# Fitting a nanobody to a PaaI family thioesterase

How does a binder hold on to a surface that mixes greasy, polar and charged groups? On this PaaI family thioesterase from Intestinimonas, the site combines strands bearing phenylalanine, isoleucine and threonine with a polar loop flanked by glutamates. Covering the nonpolar parts can be favorable, but polar groups that lose their water need new partners.

Target: MDSCSKPIPIPEGLLLCHDPFALYNHIKITALFDDGSATGELTIRPDSLNPYGIVHGGCLTTLADTVGGWGVYAATKRPCVTASYTLNFLRPAKGNCDQKIFCRAVPEKIGNKLCVYRLIITNESGTELSTGLFTFFLVETPISNPVSIPSEHA

Starting nanobody: QVQLVESGGGSAQPGGSLRLSCAVSGSLSGANAIGWFRQAPGKQRELVARIIRLVDYPNYADSVKGRFTISRDNGWNTVYLQSNSLKPEDSAVYYCNVIGPGPGDDDDYDYWGQGTQVTVSS

Predicted starting complex, target first:
């Protein structure tokens, strides 16, 4: 991984590039690598926070899910859906707006039908905030872009 | 006990390049982050570039993105800053910074080098 991983381009124009929920949560992908690893970041905003002023666990989960899914794309060039996950919140993510939360997705297993990824989330100082495993199911047909679906037809 | 030694500073023409190095000695094998800050006279110290160990991906200030490249050795004992397309605005003292275990149970302790001057002529 260390000596063999090389950055690859983040594609444009794919359905995966149009992720309204990631945008809503202020998430962007920062790098993809040829070993299937990926990195991303979340910019903390007031709407990222729980009632106690800590970054909501759901926002951190969305960050991990998004970066993990991009890792699967980097490894397989195939779309995926999340099958299951665990995520442990080891330390609170202080709700300092405009600061960033960083995420790395590292493949544990790239299979023919399933990929398992380790997810690591840190603050700007590099303190580990969360860690977990995500299992992604590879799909045969690309998922349609839902923002293009006419509103009157189900 | 922990020491950070910068080298590679000096003078450059606009558009030139310098390569800064920071050697880390002591017991910082568990560092959380390693990077570079800079401080121009009369200004606050600012982040230039940083690598977080667990993410192992560089982060850059907007002002240097695309021009500067941070890298590290496999052992995390040396961090480098390749500074290209230098501008007079890049003139500052550049400090190596490590965040890691400090005295007691402080996991976010900042270690600083003595700094190395970079001067880009106008």

Numbering is sequential along each chain, with no antibody scheme. All structures and outcomes here are model predictions, so experiments might show different effects on binding.

## 1. Tyrosine in place of Leu54

The binder's Leu54, in CDR2, rests against the target's Ile120, Thr122 and Glu128. Can an aromatic ring do the same job?

The mutation is predicted to be very damaging, and no reliable binding pose emerges. The rigid ring may be too bulky for this spot.

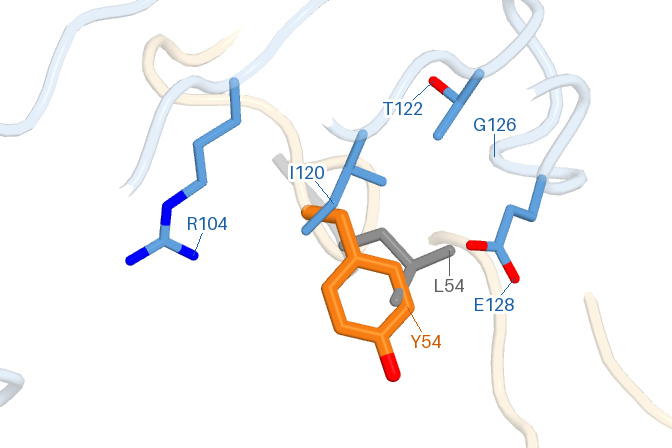
Tyrosine in place of Leu54, overlaid on the earlier pose near target Ile120, Thr122 and Glu128, with the old side chain gray, the new one orange and target residues blue. Throughout, dashed lines are the polar contacts of just the one model drawn; the description keeps to bonds found in a majority of the models.

## 2. Tyrosine in place of Arg50

Arg50, in the binder's CDR2, hydrogen-bonds to the backbone of target Glu124. Could tyrosine's hydroxyl take over?

The change is expected to hurt badly, leaving the placement uncertain. Tyrosine probably cannot reproduce arginine's flexible reach or its attraction to an acidic loop.

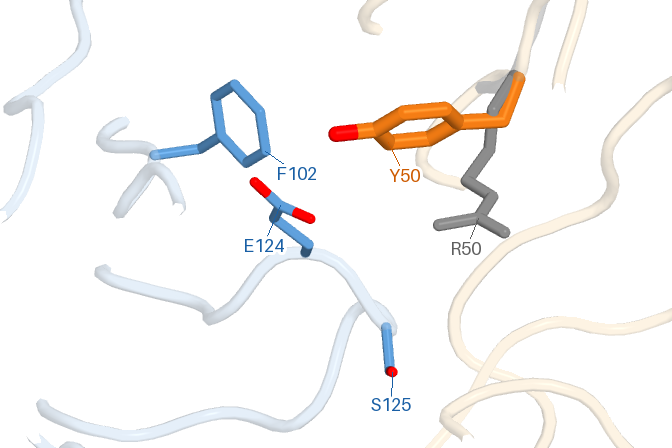
Tyrosine in place of Arg50, overlaid on the earlier pose near target Phe102, Glu124 and Ser125.

## 3. Glutamate in place of Tyr57

The binder's Tyr57, also in CDR2, lies against target Thr30, Ala31, Phe33 and Thr39 and hydrogen-bonds to the Thr30 backbone. What does an acid do here?

It is predicted to be severely damaging, with no dependable pose. Losing the broad ring likely leaves this largely uncharged patch poorly covered.

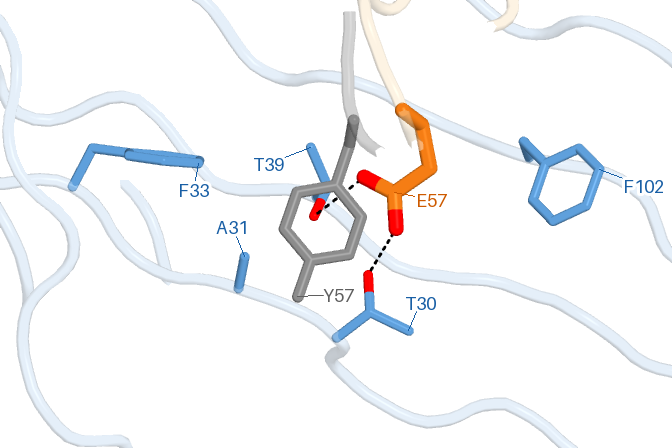
Glutamate in place of Tyr57, with target Thr30, Ala31, Phe33 and Thr39.

## 4. Asparagine in place of Arg53

Arg53 in the binder's CDR2 only grazes target Arg104. Can a smaller, neutral residue serve?

Asparagine is expected to hurt greatly, and the model cannot settle on a pose. So slight a contact does not explain the loss.

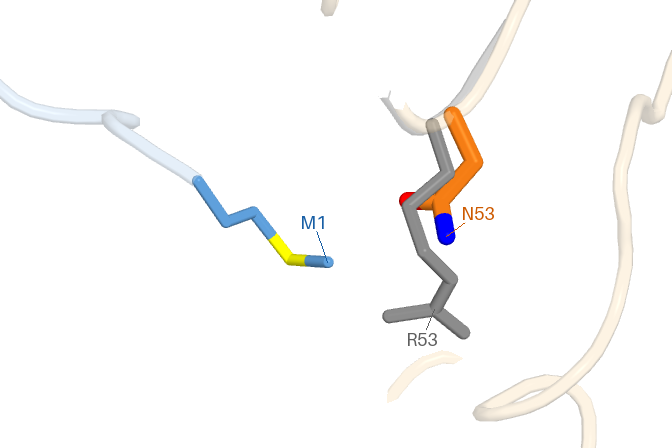
Asparagine in place of Arg53, with target Met1.

## 5. Isoleucine in place of Leu54

Would leucine's isomer sit as comfortably against target Ile120, Thr122 and Glu128?

Even this mutation is predicted to be highly damaging and yields no trustworthy pose. Isoleucine branches closer to the backbone, which suggests that shape matters as well as greasiness.

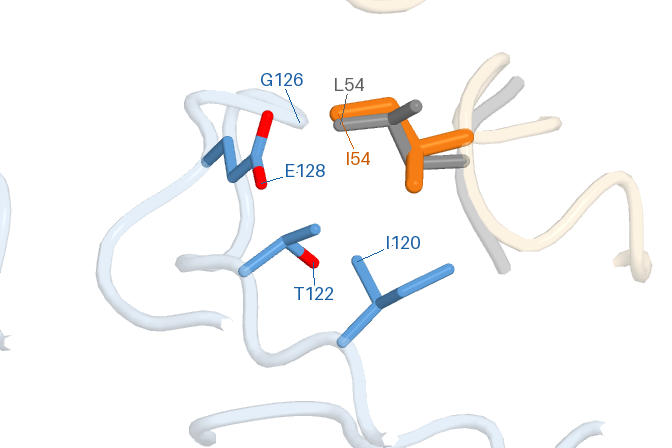
Isoleucine in place of Leu54, with target Ile120, Thr122 and Glu128.

## 6. Methionine in place of Leu54

How does a flexible, unbranched chain fare on leucine's patch of target Ile120, Thr122 and Glu128?

Methionine is expected to hurt, though less than isoleucine, and the pose is again uncertain. It may adapt partway without matching leucine's forked tip.

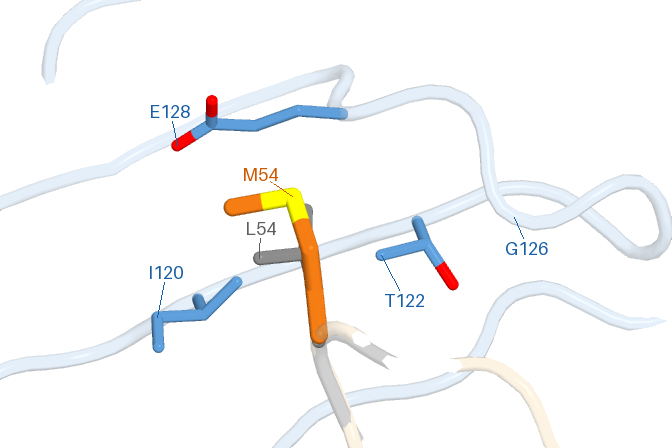
Methionine in place of Leu54, with target Ile120, Thr122 and Glu128.

## 7. Tyrosine in place of Asn32

In CDR1, the binder's Asn32 touches target Gly126. Since glycine has no side chain, could a ring lie across it?

The prediction is strongly damaging, with no convincing pose. A bulky ring may crowd the loop's backbone.

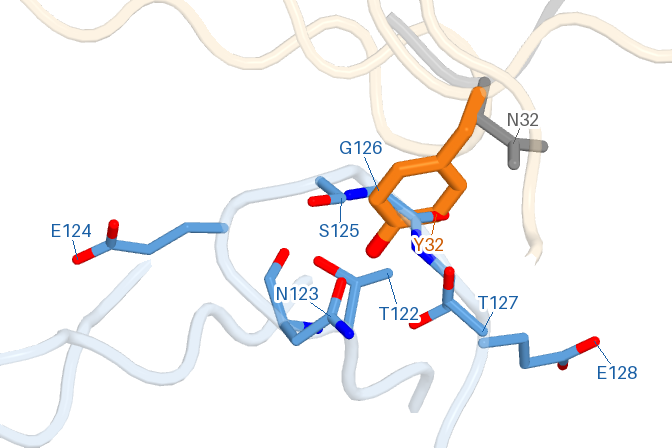
Tyrosine in place of Asn32, overlaid on the earlier pose beside the target loop from Asn123 to Glu128.

## 8. Valine in place of Leu54

Is a shorter nonpolar side chain enough to replace leucine against target Ile120, Thr122 and Glu128?

Valine is expected to hurt considerably, and the binder finds no clear placement. It shares isoleucine's early branch and probably also falls short of the surface.

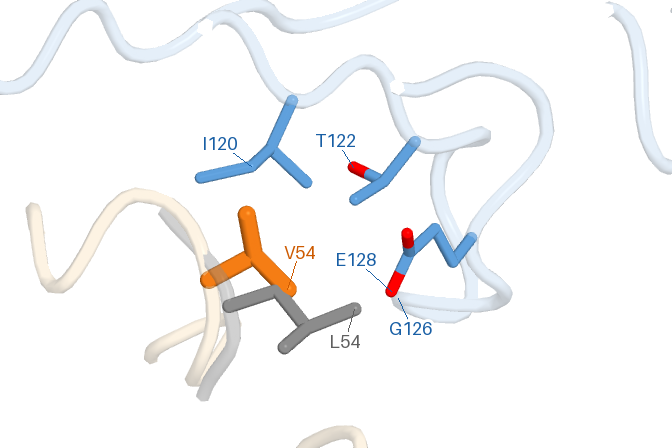
Valine in place of Leu54, with target Ile120, Thr122 and Glu128.

## 9. Lysine in place of Leu54

Leucine's target neighbors include acidic Glu128 alongside Ile120 and Thr122. Might a positive charge suit them?

Lysine is predicted to be damaging, with no reliable pose. Like methionine, it costs less than tyrosine, isoleucine or valine, so flexibility may partly offset a mismatched shape.

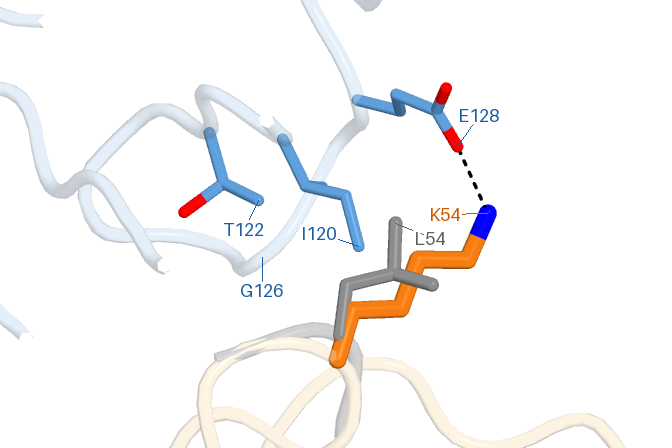
Lysine in place of Leu54, with target Ile120, Thr122 and Glu128.

## 10. Lysine in place of Asn32

What happens when the binder's short amide against target Gly126 becomes a long amine?

This mutation is predicted to be advantageous and is carried forward in the best design so far. Lys32 keeps the Gly126 contact and adds a hydrogen bond to target Thr127, while binder Asn59 loses touch with target Phe102. A slender chain can plausibly follow the loop and bring its tip to a polar partner.

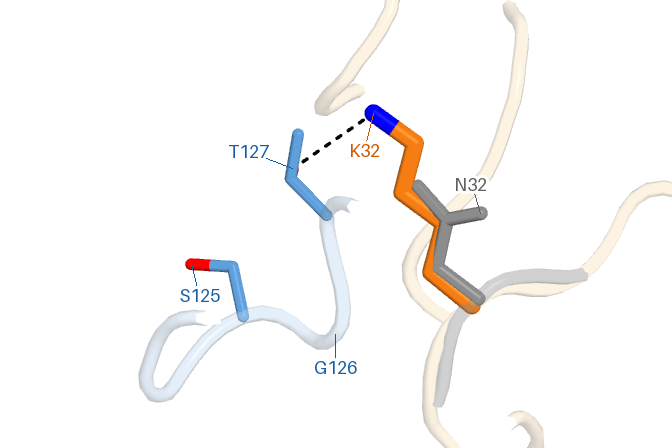
Lysine in place of Asn32, with target Ser125, Gly126 and Thr127.

## 11. Alanine in place of Val55

In the Lys32 design, Val55 of the binder's CDR2 nestles against target Phe102, Arg104 and Thr122. Will a methyl group suffice?

Alanine is expected to hurt sharply, and no firm pose remains. Trimming valine probably opens a gap beside the phenylalanine.

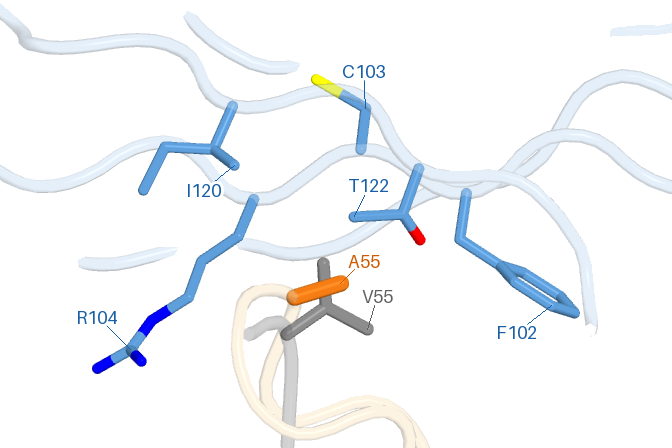
Alanine in place of Val55, with target Phe102, Arg104 and Thr122.

## 12. Tyrosine in place of Ile52

The binder's Ile52, in CDR2, meets target Phe102, Glu124 and Gly126. Could tyrosine pair with the target's ring?

The step is predicted to be very damaging, leaving the pose unresolved. There may be too little room between strand and loop.

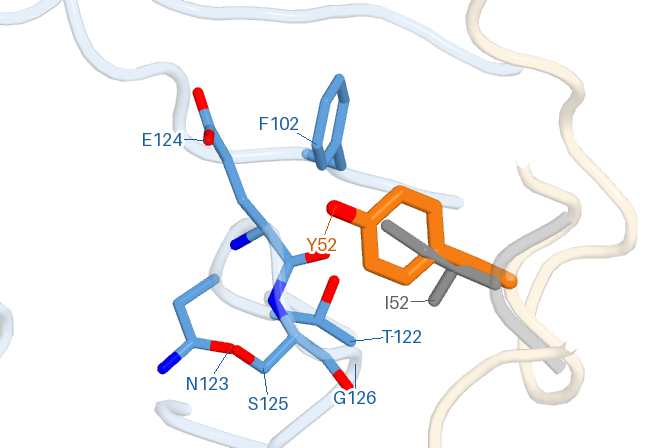
Tyrosine in place of Ile52, overlaid on the earlier pose near target Phe102, Glu124 and Gly126.

## 13. Aspartate in place of Arg53

The binder's Arg53 still just brushes target Arg104. Would an opposite charge be a better neighbor?

Aspartate is expected to hurt heavily, with no credible pose. Contacts again offer no explanation, though both replacements could disturb CDR2's shape or remove a useful positive charge.

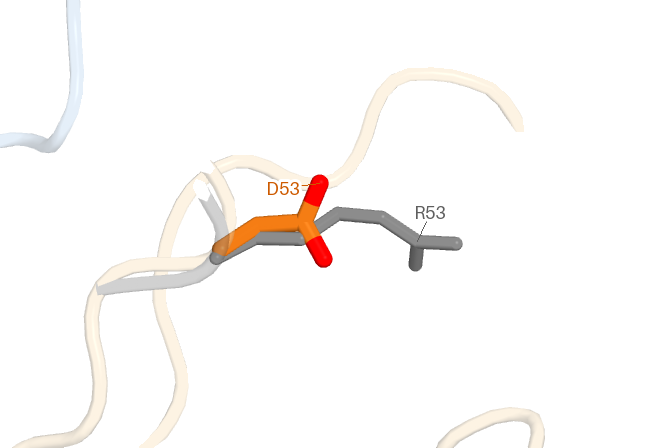
Aspartate in place of Arg53, with no target residue close enough to draw.

## 14. Leucine in place of Lys32

The binder's Lys32 touches target Gly126 and hydrogen-bonds to Thr127. Can nonpolar contact alone do as well?

Leucine is predicted to be severely damaging and gives no dependable placement. It cannot form that bond, and like tyrosine it may be too wide against the loop.

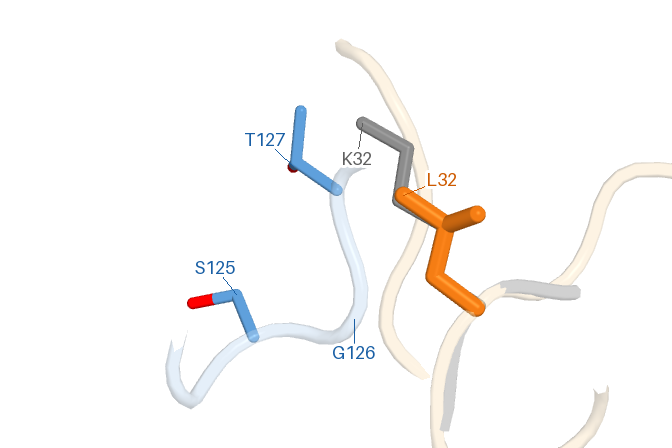
Leucine in place of Lys32, overlaid on the earlier pose near target Ser125, Gly126 and Thr127.

## 15. Asparagine in place of Tyr57

In the best design so far, binder Tyr57 leans on target Thr30 and Thr39. Does a small amide suit these threonines?

The mutation is expected to hurt badly, and the pose becomes uncertain. With neutral asparagine and charged glutamate both faring poorly, the missing ring is the likely common cause.

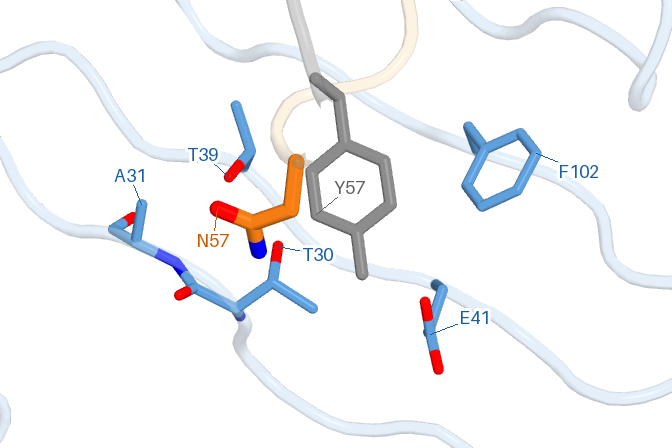
Asparagine in place of Tyr57, overlaid on the earlier pose near target Thr30, Ala31 and Thr39.

## 16. Phenylalanine in place of Val55

Could a larger side chain extend binder Val55's contact with target Phe102, Arg104 and Thr122?

Phenylalanine is predicted to be highly damaging, with no settled pose. Taken with alanine, this suggests a space that is about valine-sized.

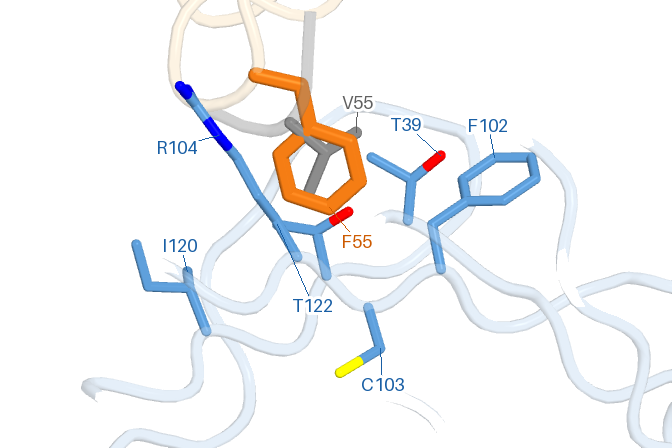
Phenylalanine in place of Val55, with target Phe102, Arg104 and Thr122.

## 17. Methionine in place of Ala31

The binder's Ala31, in CDR1, has no lasting contact with the target. Does a longer side chain make a difference?

Methionine is expected to help, and it is kept. Met31 makes no consistent target contact either, although binder Asn59 regains target Phe102. Any benefit is probably indirect, perhaps through the shape of CDR1.

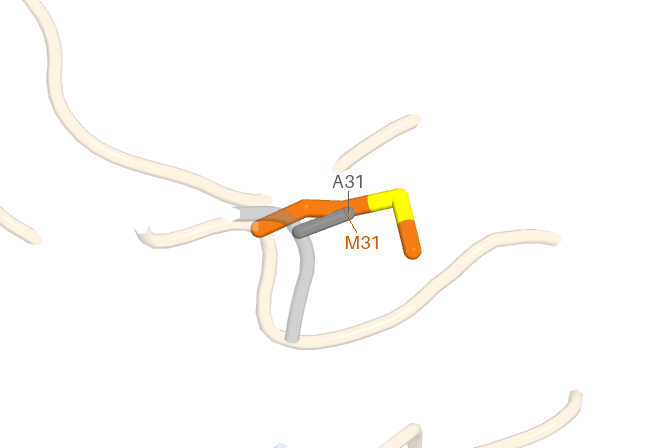
Methionine in place of Ala31, with no target residue close enough to draw.

## What the target asks of a binder

The best design overall carries Met31 and Lys32. It is predicted to be a large improvement on the start, with moderate confidence in its modelled interface.

Final nanobody: QVQLVESGGGSAQPGGSLRLSCAVSGSLSGMKAIGWFRQAPGKQRELVARIIRLVDYPNYADSVKGRFTISRDNGWNTVYLQSNSLKPEDSAVYYCNVIGPGPGDDDDYDYWGQGTQVTVSS

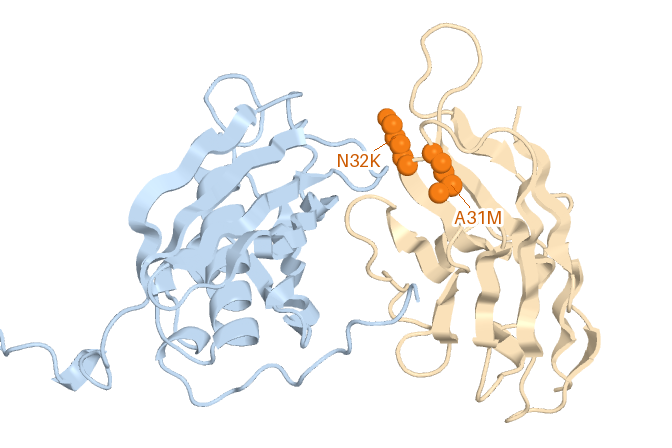
The final complex, with the target pale blue, the binder pale orange and the side chains that differ from the start as orange spheres.

The predictions favor a closely fitted, nonpolar CDR2 core: binder Ile52 and Val55 against target Phe102 and Thr122, and binder Leu54 against target Ile120, Thr122 and Glu128. Beside this core, they favor the ring of binder Tyr57 over target Thr30, Ala31 and Thr39. Binder Asn59 and Ile99 also touch target Phe102 and Ser125, respectively, but neither is varied here.

Along the target's polar loop, long, positive hydrogen-bond donors are preferred, with binder Arg50 reaching the Glu124 backbone and binder Lys32 reaching Thr127. Binder Arg53 and Met31 are also favored, for reasons their contacts do not reveal.

The changes to avoid, by these predictions, are aromatic rings at binder positions 32, 50, 52, 54 and 55, leucine at 32, and smaller side chains at 53, 55 and 57. At position 54, even leucine's close chemical relatives are expected to hurt.